# Mutating a minibinder against a Legionella transcriptional regulator

The target is the global DNA-binding transcriptional dual regulator from Legionella feeleii, possibly a single domain of it.

Target sequence: MSPVTETKSQSLMENNSFAQAIESEIRRFEKHDGISLYGLIMETVERALLQTIMNKCLYNQSRAARMLGLSRTNLRLKLRHYFGDKYFKGQVQL

Starting binder: SEEELLLEFILNVIKEEKKRIREAKKEKKSKKLQEAIVIAARIIQLLLKEMFKKISSKFSEEFRKKIRRIFKEFQKYLDKELDELEN

Computed backbone of the complex, before any changes:
Amino acid sequence: MSPVTETKSQSLMENNSFAQAIESEIRRFEKHDGISLYGLIMETVERALLQTIMNKCLYNQSRAARMLGLSRTNLRLKLRHYFGDKYFKGQVQL
Amino acid sequence: SEEELLLEFILNVIKEEKKRIREAKKEKKSKKLQEAIVIAARIIQLLLKEMFKKISSKFSEEFRKKIRRIFKEFQKYLDKELDELEN
């Protein structure tokens, strides 16, 4: 029984598909000097995460900060950065 | 539930990416910047798909099919947008 050759070839193709897809997209991005890939990815993910967690916490900033593992101050800076006054309007009017 | 929270997060990512792509077109940003935005969205989708693949066993098959359909539709959208910019 000599199963290794055929299995190895299939395993290499399967193991490489995600890595190859990521490498291909990063290579495409290399042509775009001066544009922050880190910013494009992290701002999208962070905005979506903050919006999702704020909804879950019913807009309670202290609870959201605790869930995210952020200080309340850092959370508030991020909320202003991404959403302006959206999560602060009730506080000002009272 | 955990399924509802994950779904909301994935849809929010997709919503934000589609918004960014549409705004760059509307504002007539450079072709180079528009391409970069779409490529970054494709990377985000690949990361989300891999993350979901690793945790999907704890979710119902119905939910897994729903998420895979959402990813497939978003991939088609991104492929079309990038193809239009490159051609």
């Amino acid at each position: 029984m000599s199963p290794v050759t055929e299995t190895k070839s299939q395993s290499l193709m399967e193991n490489n598909s995600f890595a190859q897809a990521i490498e291909s997209e990063i290579r495409r991005f290399e042509k775009h000097d001066g544009i922050s890939l880190y910013g494009l990815i992290m701002e999208t993910v962070e905005r979506a995460l903050l919006q999702t967690i704020m909804n879950k916490c019913l807009y309670n900033q202290s609870r959201a900060a605790r869930m995210l593992g952020l200080s309340r101050t850092n959370l508030r800076l991020k909320l202003r950065h991404y959403f302006g006054d959206k999560y602060f309007k009730g506080q000002v009017q009272l | 539930s955990e399924e509802e929270l994950l779904l909301e997060f994935i849809l929010n990512v997709i919503k934000e990416e589609k918004k960014r792509i549409r705004e760059a077109k509307k504002e007539k940003k450079s072709k180079k910047l528009q391409e970069a935005i779409v490529i970054a969205a494709r990377i985000i989708q690949l990361l989300l798909k891999e993350m979901f693949k690793k945790i999907s066993s704890k979710f119902s098959e119905e939910f897994r099919k729903k998420i895979r359909r959402i990813f497939k539709e978003f991939q088609k959208y991104l492929d079309k947008e990038l193809d239009e910019l490159e051609n």

All structures and binding effects described here are computed predictions, and none is an experimental measurement.

## 1. L47F

Binder L47, on helix 2, rests against target F18. The mutant ranks higher than the starting design and becomes the running best. F47 keeps F18 and also reaches target I22, so the larger aromatic side chain probably covers this hydrophobic patch more fully. Elsewhere, binder E17 loses its hydrogen bond to target T44.

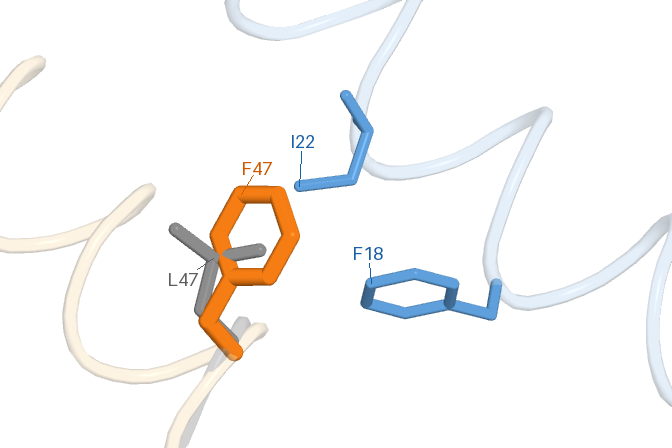
L47F beside target F18 and I22, with the old side chain in gray, the new one in orange and target residues in blue. Throughout, dashed lines are the polar contacts of just the one model drawn; the text goes by what most predictions agree on, which may be fewer bonds.

## 2. E17A and A40S

Binder E17, on helix 1, lies against target T44, and A40, on helix 2, meets target L40. Together the mutations are predicted to improve binding, and both are carried forward. A17 only grazes T44, while S40 stays against L40. Binder L46 gains contact with target F18. Removing a carboxylate that no longer makes a hydrogen bond may lower the cost of shedding water, but neither mutation is tested alone.

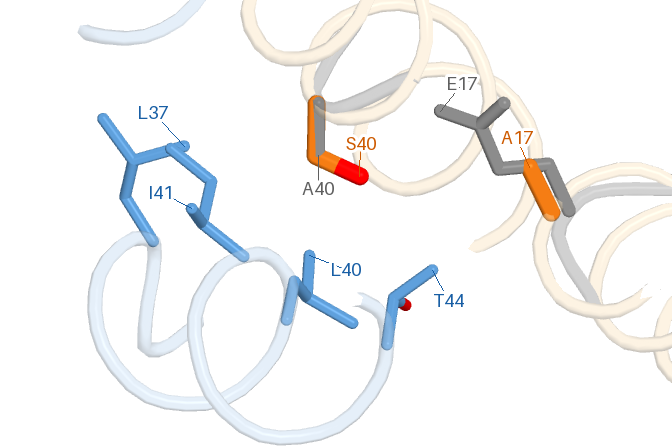
E17A and A40S with target L37, L40, I41 and T44.

## 3. K32P and A36F

On binder helix 2, K32 touches the target's loop residue H32, and A36 sits among target F29, H32 and I35. This mutant ranks far lower than the running best and is dropped. P32 makes a backbone hydrogen bond to H32 and F36 extends to target L40, while binder E35 loses its hydrogen bond to H32. The ring may be too bulky for the alanine's space, or proline may disturb the helix.

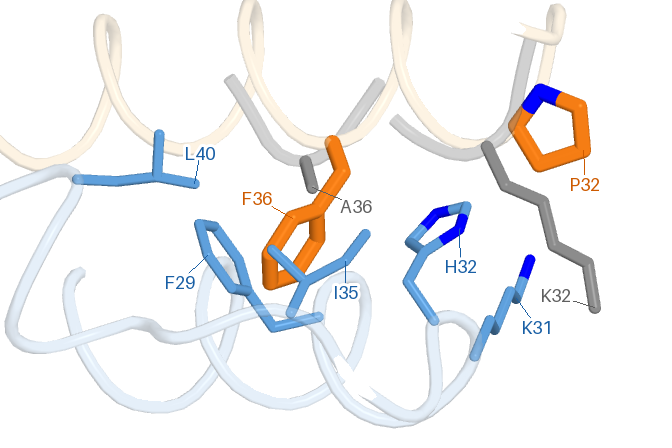
K32P and A36F with target F29, K31, H32, I35 and L40.

## 4. F9L and A36H

Binder F9, on helix 1, covers target A48 and L49, and A36 is nestled against target F29, H32 and I35. The pair is far inferior by the score, so the running best stands. L9 touches L49 and T52 but leaves A48, and H36 keeps the alanine's neighbors. The binder shifts on the target, losing hydrogen bonds to target N55 and Q51. Both mutants with a ring at position 36 fare badly, which suggests crowding, although each carries a second mutation.

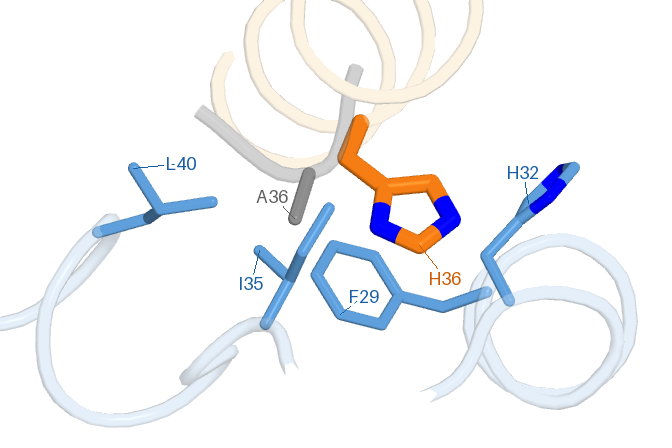
A36H with target F29, H32, I35 and L40.

## 5. R42M

Binder R42, on helix 2, lies along target E25 and forms a salt bridge with it, close to the like charge of target R28. With methionine here the design ranks far worse, and arginine stays. M42 makes no lasting contact with the target. The likely cost is the loss of both the charge pairing and the packing against E25.

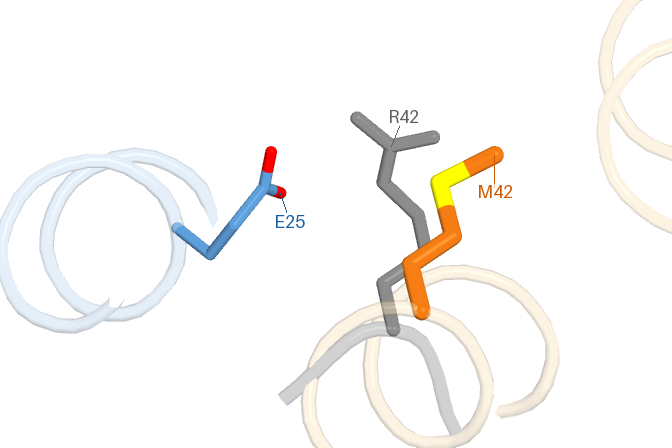
R42M with target E25.

## 6. E16R and E86W

Binder E16, on helix 1, touches target R47 and A48 and hydrogen bonds to Q51. E86, on helix 3, forms a salt bridge with target R28. The mutations are predicted to impair binding and are not kept. R16 contacts target T44 and R47, bringing two positive charges together, while W86 finds no stable partner. Either the repulsion or the lost polar interactions could account for the drop.

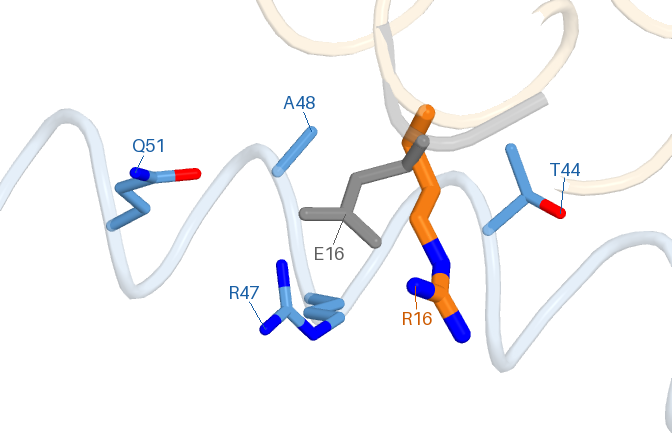
E16R with target T44, R47, A48 and Q51.

## 7. R42E

This mutation reverses the charge of binder R42, the salt bridge partner of target E25. The mutant ranks lower and is set aside. E42 places a negative charge near E25, and binder E86 loses its bridge to target R28. Losing arginine's interaction with E25 is again a plausible cause, though the contacts do not explain why glutamate costs less than methionine.

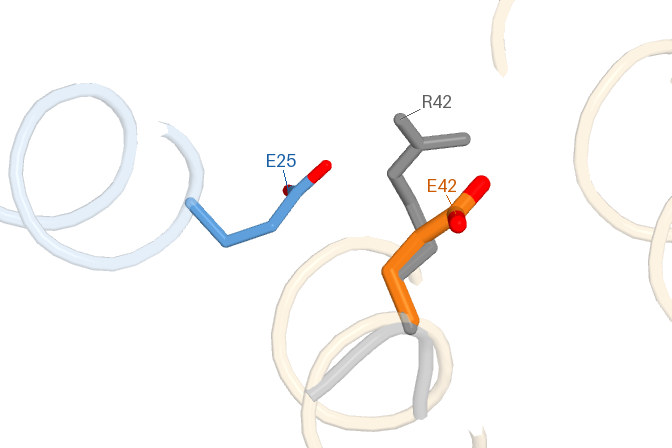
R42E with target E25.

## 8. K32S and E35I

Binder K32 and E35 both lean on target H32, and E35 also hydrogen bonds to it. The double mutant is superior by the score and becomes the running best. S32 now supplies a hydrogen bond to H32, while binder I35 gives the ring a nonpolar surface. A short polar group beside a hydrophobic one may suit this histidine better than two long, charged side chains, but the credit cannot be divided between them.

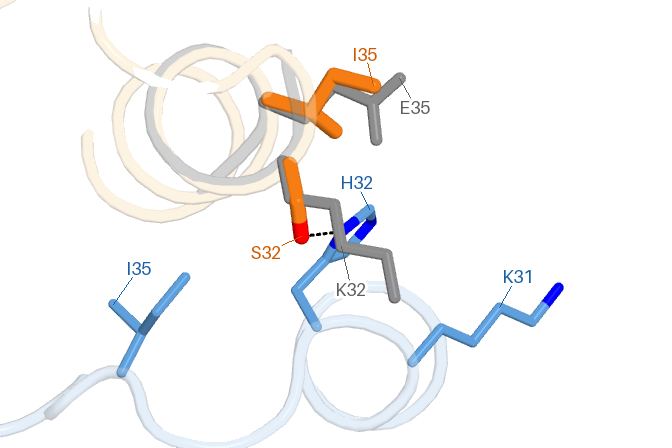
K32S and E35I with target K31, H32 and I35.

## 9. I37F

Binder I37, on helix 2, contacts target L40. Phenylalanine ranks worse, so isoleucine is retained. F37 still touches L40 and gains no new partner, while binder R20 loses its packing against that leucine and the hydrogen bond from binder E16 to target Q51 disappears. The ring may displace neighboring side chains without adding useful surface.

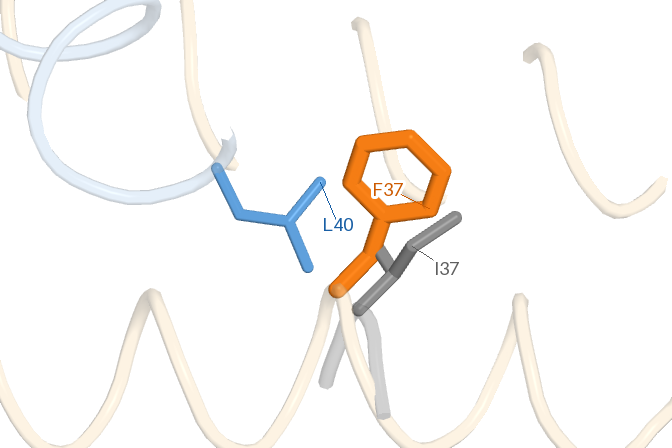
I37F with target L40.

## 10. E8S

Binder E8, on helix 1, lies against target T52 and hydrogen bonds to N55. The ranking is essentially unchanged, and the running best keeps E8. The shorter S8 only brushes T52 and makes no bond to N55. That bond probably contributes little, as is common where water competes for polar groups at the edge of an interface.

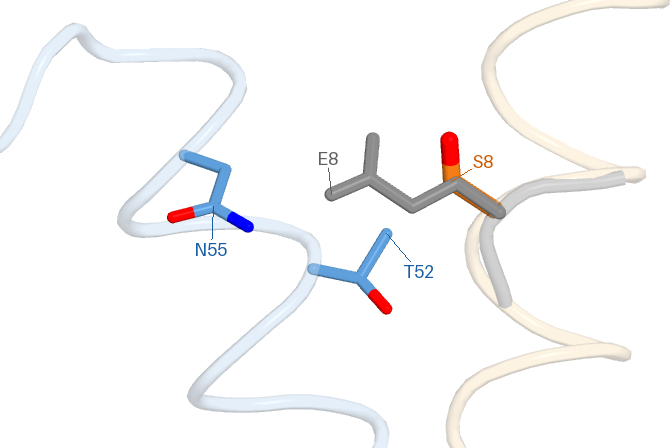
E8S with target T52 and N55.

## 11. E16Q and S32Y

Binder E16 touches target R47 and hydrogen bonds to Q51, while S32 hydrogen bonds to target H32. This combination is inferior by the score and is discarded. Q16 preserves those contacts and adds target A48. Y32 spreads over target H32 and I35 and bonds to the backbone of D33 in place of H32. The added contacts bring no net benefit, perhaps because position 16 has lost its negative charge near R47, or because tyrosine fits the loop less well.

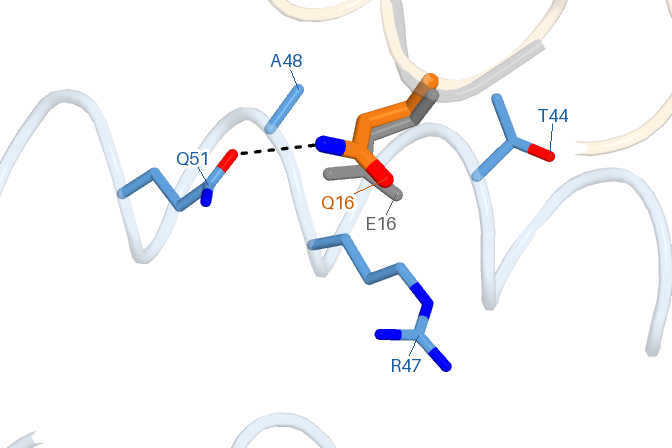
E16Q with target T44, R47, A48 and Q51.

## 12. R20N and L82Q

Binder R20, on helix 1, lies against target L40, hydrogen bonds to its backbone and to T44, and forms a salt bridge with E43. L82, on helix 3, is only just in reach of target R28. The mutant ranks about level with the running best and is not adopted. N20 hydrogen bonds to target T44 and R47, and Q82 remains marginal. The new bond may offset some losses, although the bridge from binder R42 to target E25 also disappears with no evident net penalty.

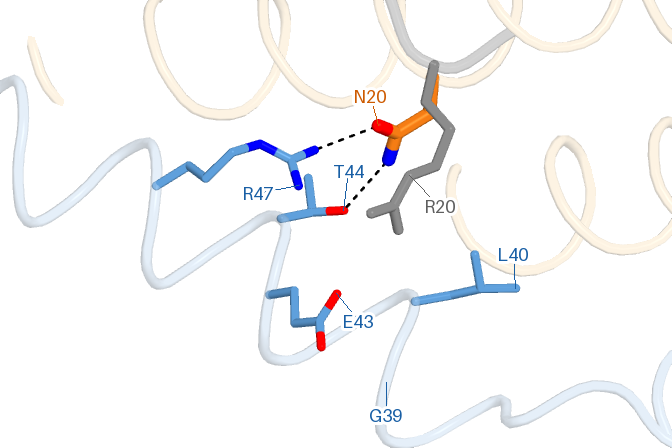
R20N with target G39, L40, E43, T44 and R47.

## 13. E50M

Binder E50, on helix 2, sits against target F18. Predicted binding hardly moves, and E50 is retained. M50 also contacts F18, as binder K49 now does, but binder F47 loses its hold on that ring. The contacts around F18 appear to be redistributed with no overall gain.

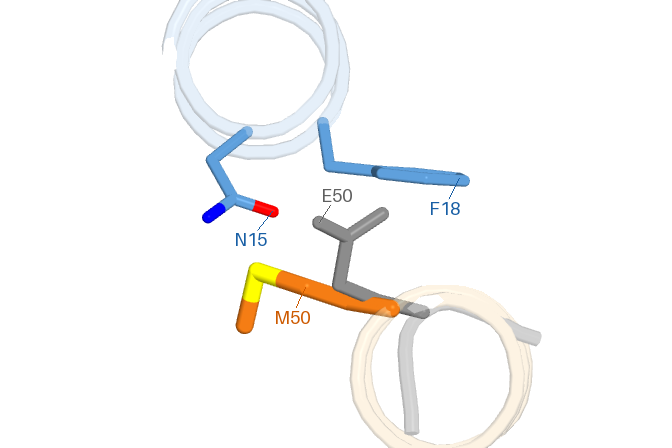
E50M with target N15 and F18.

## 14. R42Q and L46R

Binder R42 pairs with target E25, and L46, one turn along helix 2, covers target F18, A21 and I22. The design ranks far lower, and neither mutation is kept. Q42 makes only a glancing contact with target R28. R46 takes over the salt bridge to E25 and still touches A21, but leaves F18 and I22. A relocated bridge apparently cannot make up for losing both R42 and the leucine's hydrophobic contacts.

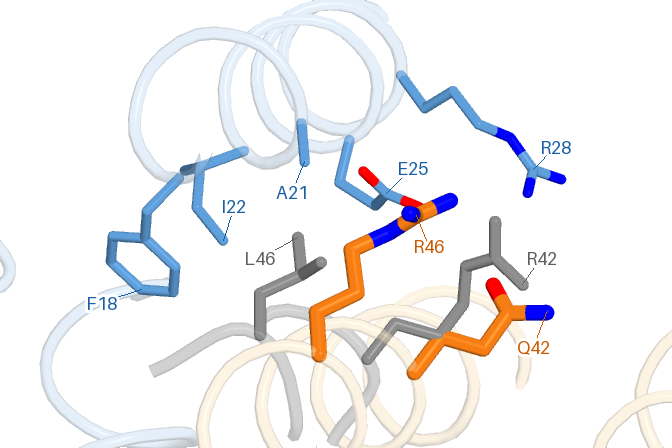
R42Q and L46R with target F18, A21, I22, E25 and R28.

## 15. E50R and E86M

Binder E50 touches target F18, and E86 forms the salt bridge with target R28. These mutations are predicted to impair binding, leaving the running best in place. R50 keeps F18 and adds a hydrogen bond to target N15, whereas M86 has no persistent target contact. Both mutants that replace E86 rank lower, which suggests that its bridge is useful, though neither isolates it.

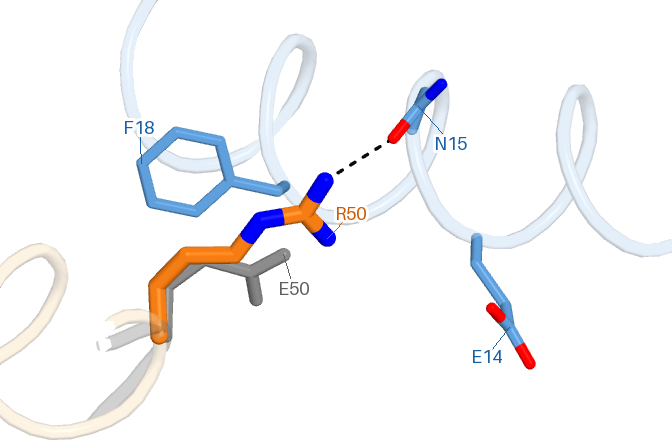
E50R with target E14, N15 and F18.

## 16. L5I and F9D

On binder helix 1, L5 contacts target T52 and K56, and F9 covers target A48 and L49. The mutant ranks far worse and is rejected. No reliable binding arrangement is predicted, so its contacts cannot be described. Putting a charged aspartate against a nonpolar patch is the likelier cause, but a contribution from L5I cannot be excluded.

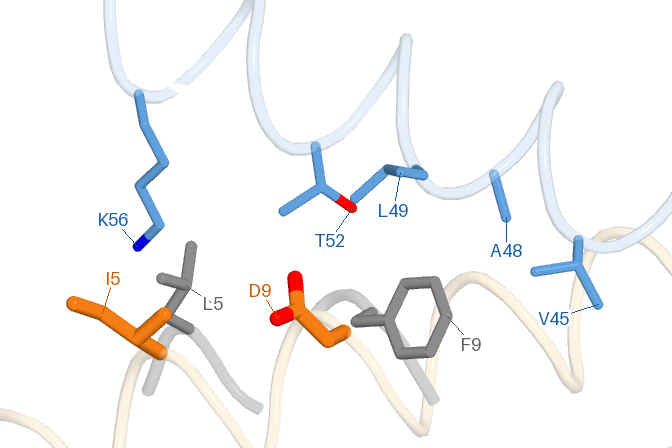
L5I and F9D with target V45, A48, L49, T52 and K56.

## The best design

Mutant 8 is the best overall, carrying E17A, K32S, E35I, A40S and L47F. It ranks far higher than the starting design, and its interface is predicted with confidence.

Final binder: SEEELLLEFILNVIKEAKKRIREAKKEKKSKSLQIAIVISARIIQLFLKEMFKKISSKFSEEFRKKIRRIFKEFQKYLDKELDELEN

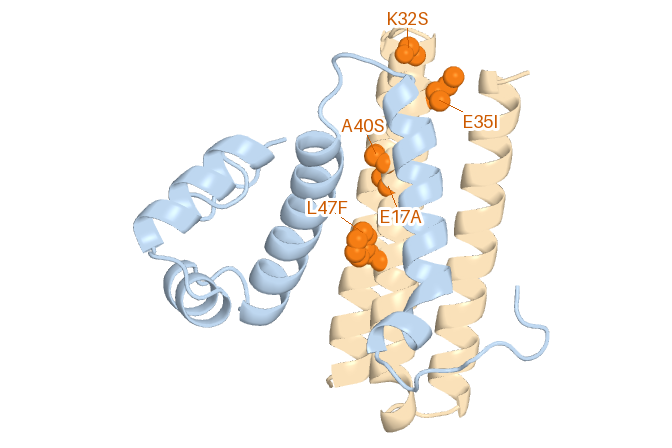
The final complex, with the target in pale blue, the binder in pale orange and side chains that differ from the start as orange spheres.

## What this target wants from a binder

The predictions favor a largely hydrophobic face on binder helix 2. L46 and an aromatic residue at 47 cover target F18 and I22, and L47F is the only gain traced to a single mutation. Binder I39, I43 and I44 extend this face across target F29, L37, I41 and V45, although they are not varied. On helix 1, the favored designs keep F9 against target A48 and L49.

Near the target's H32 loop, the predictions favor serine at binder position 32 together with isoleucine at 35, and a small alanine at 36. Beside target L40 and T44, they favor isoleucine at 37 and the combination of small residues at 17 and 40.

Among charged positions, arginine at binder 42, facing target E25, has the strongest support. Glutamates at 16 and 86, near target R47 and R28, also appear useful, on evidence from paired mutations. Positions 8, 20, 50 and 82 accept the neutral replacements tried with little predicted effect.

The predictions argue against replacing R42, putting rings at 36 or 37, and placing charges on the hydrophobic patches at 9 and 46, though the evidence for 9, 36 and 46 comes from double mutants. Extra contacts alone do not ensure a higher rank, as several lower-ranked mutants also gain them.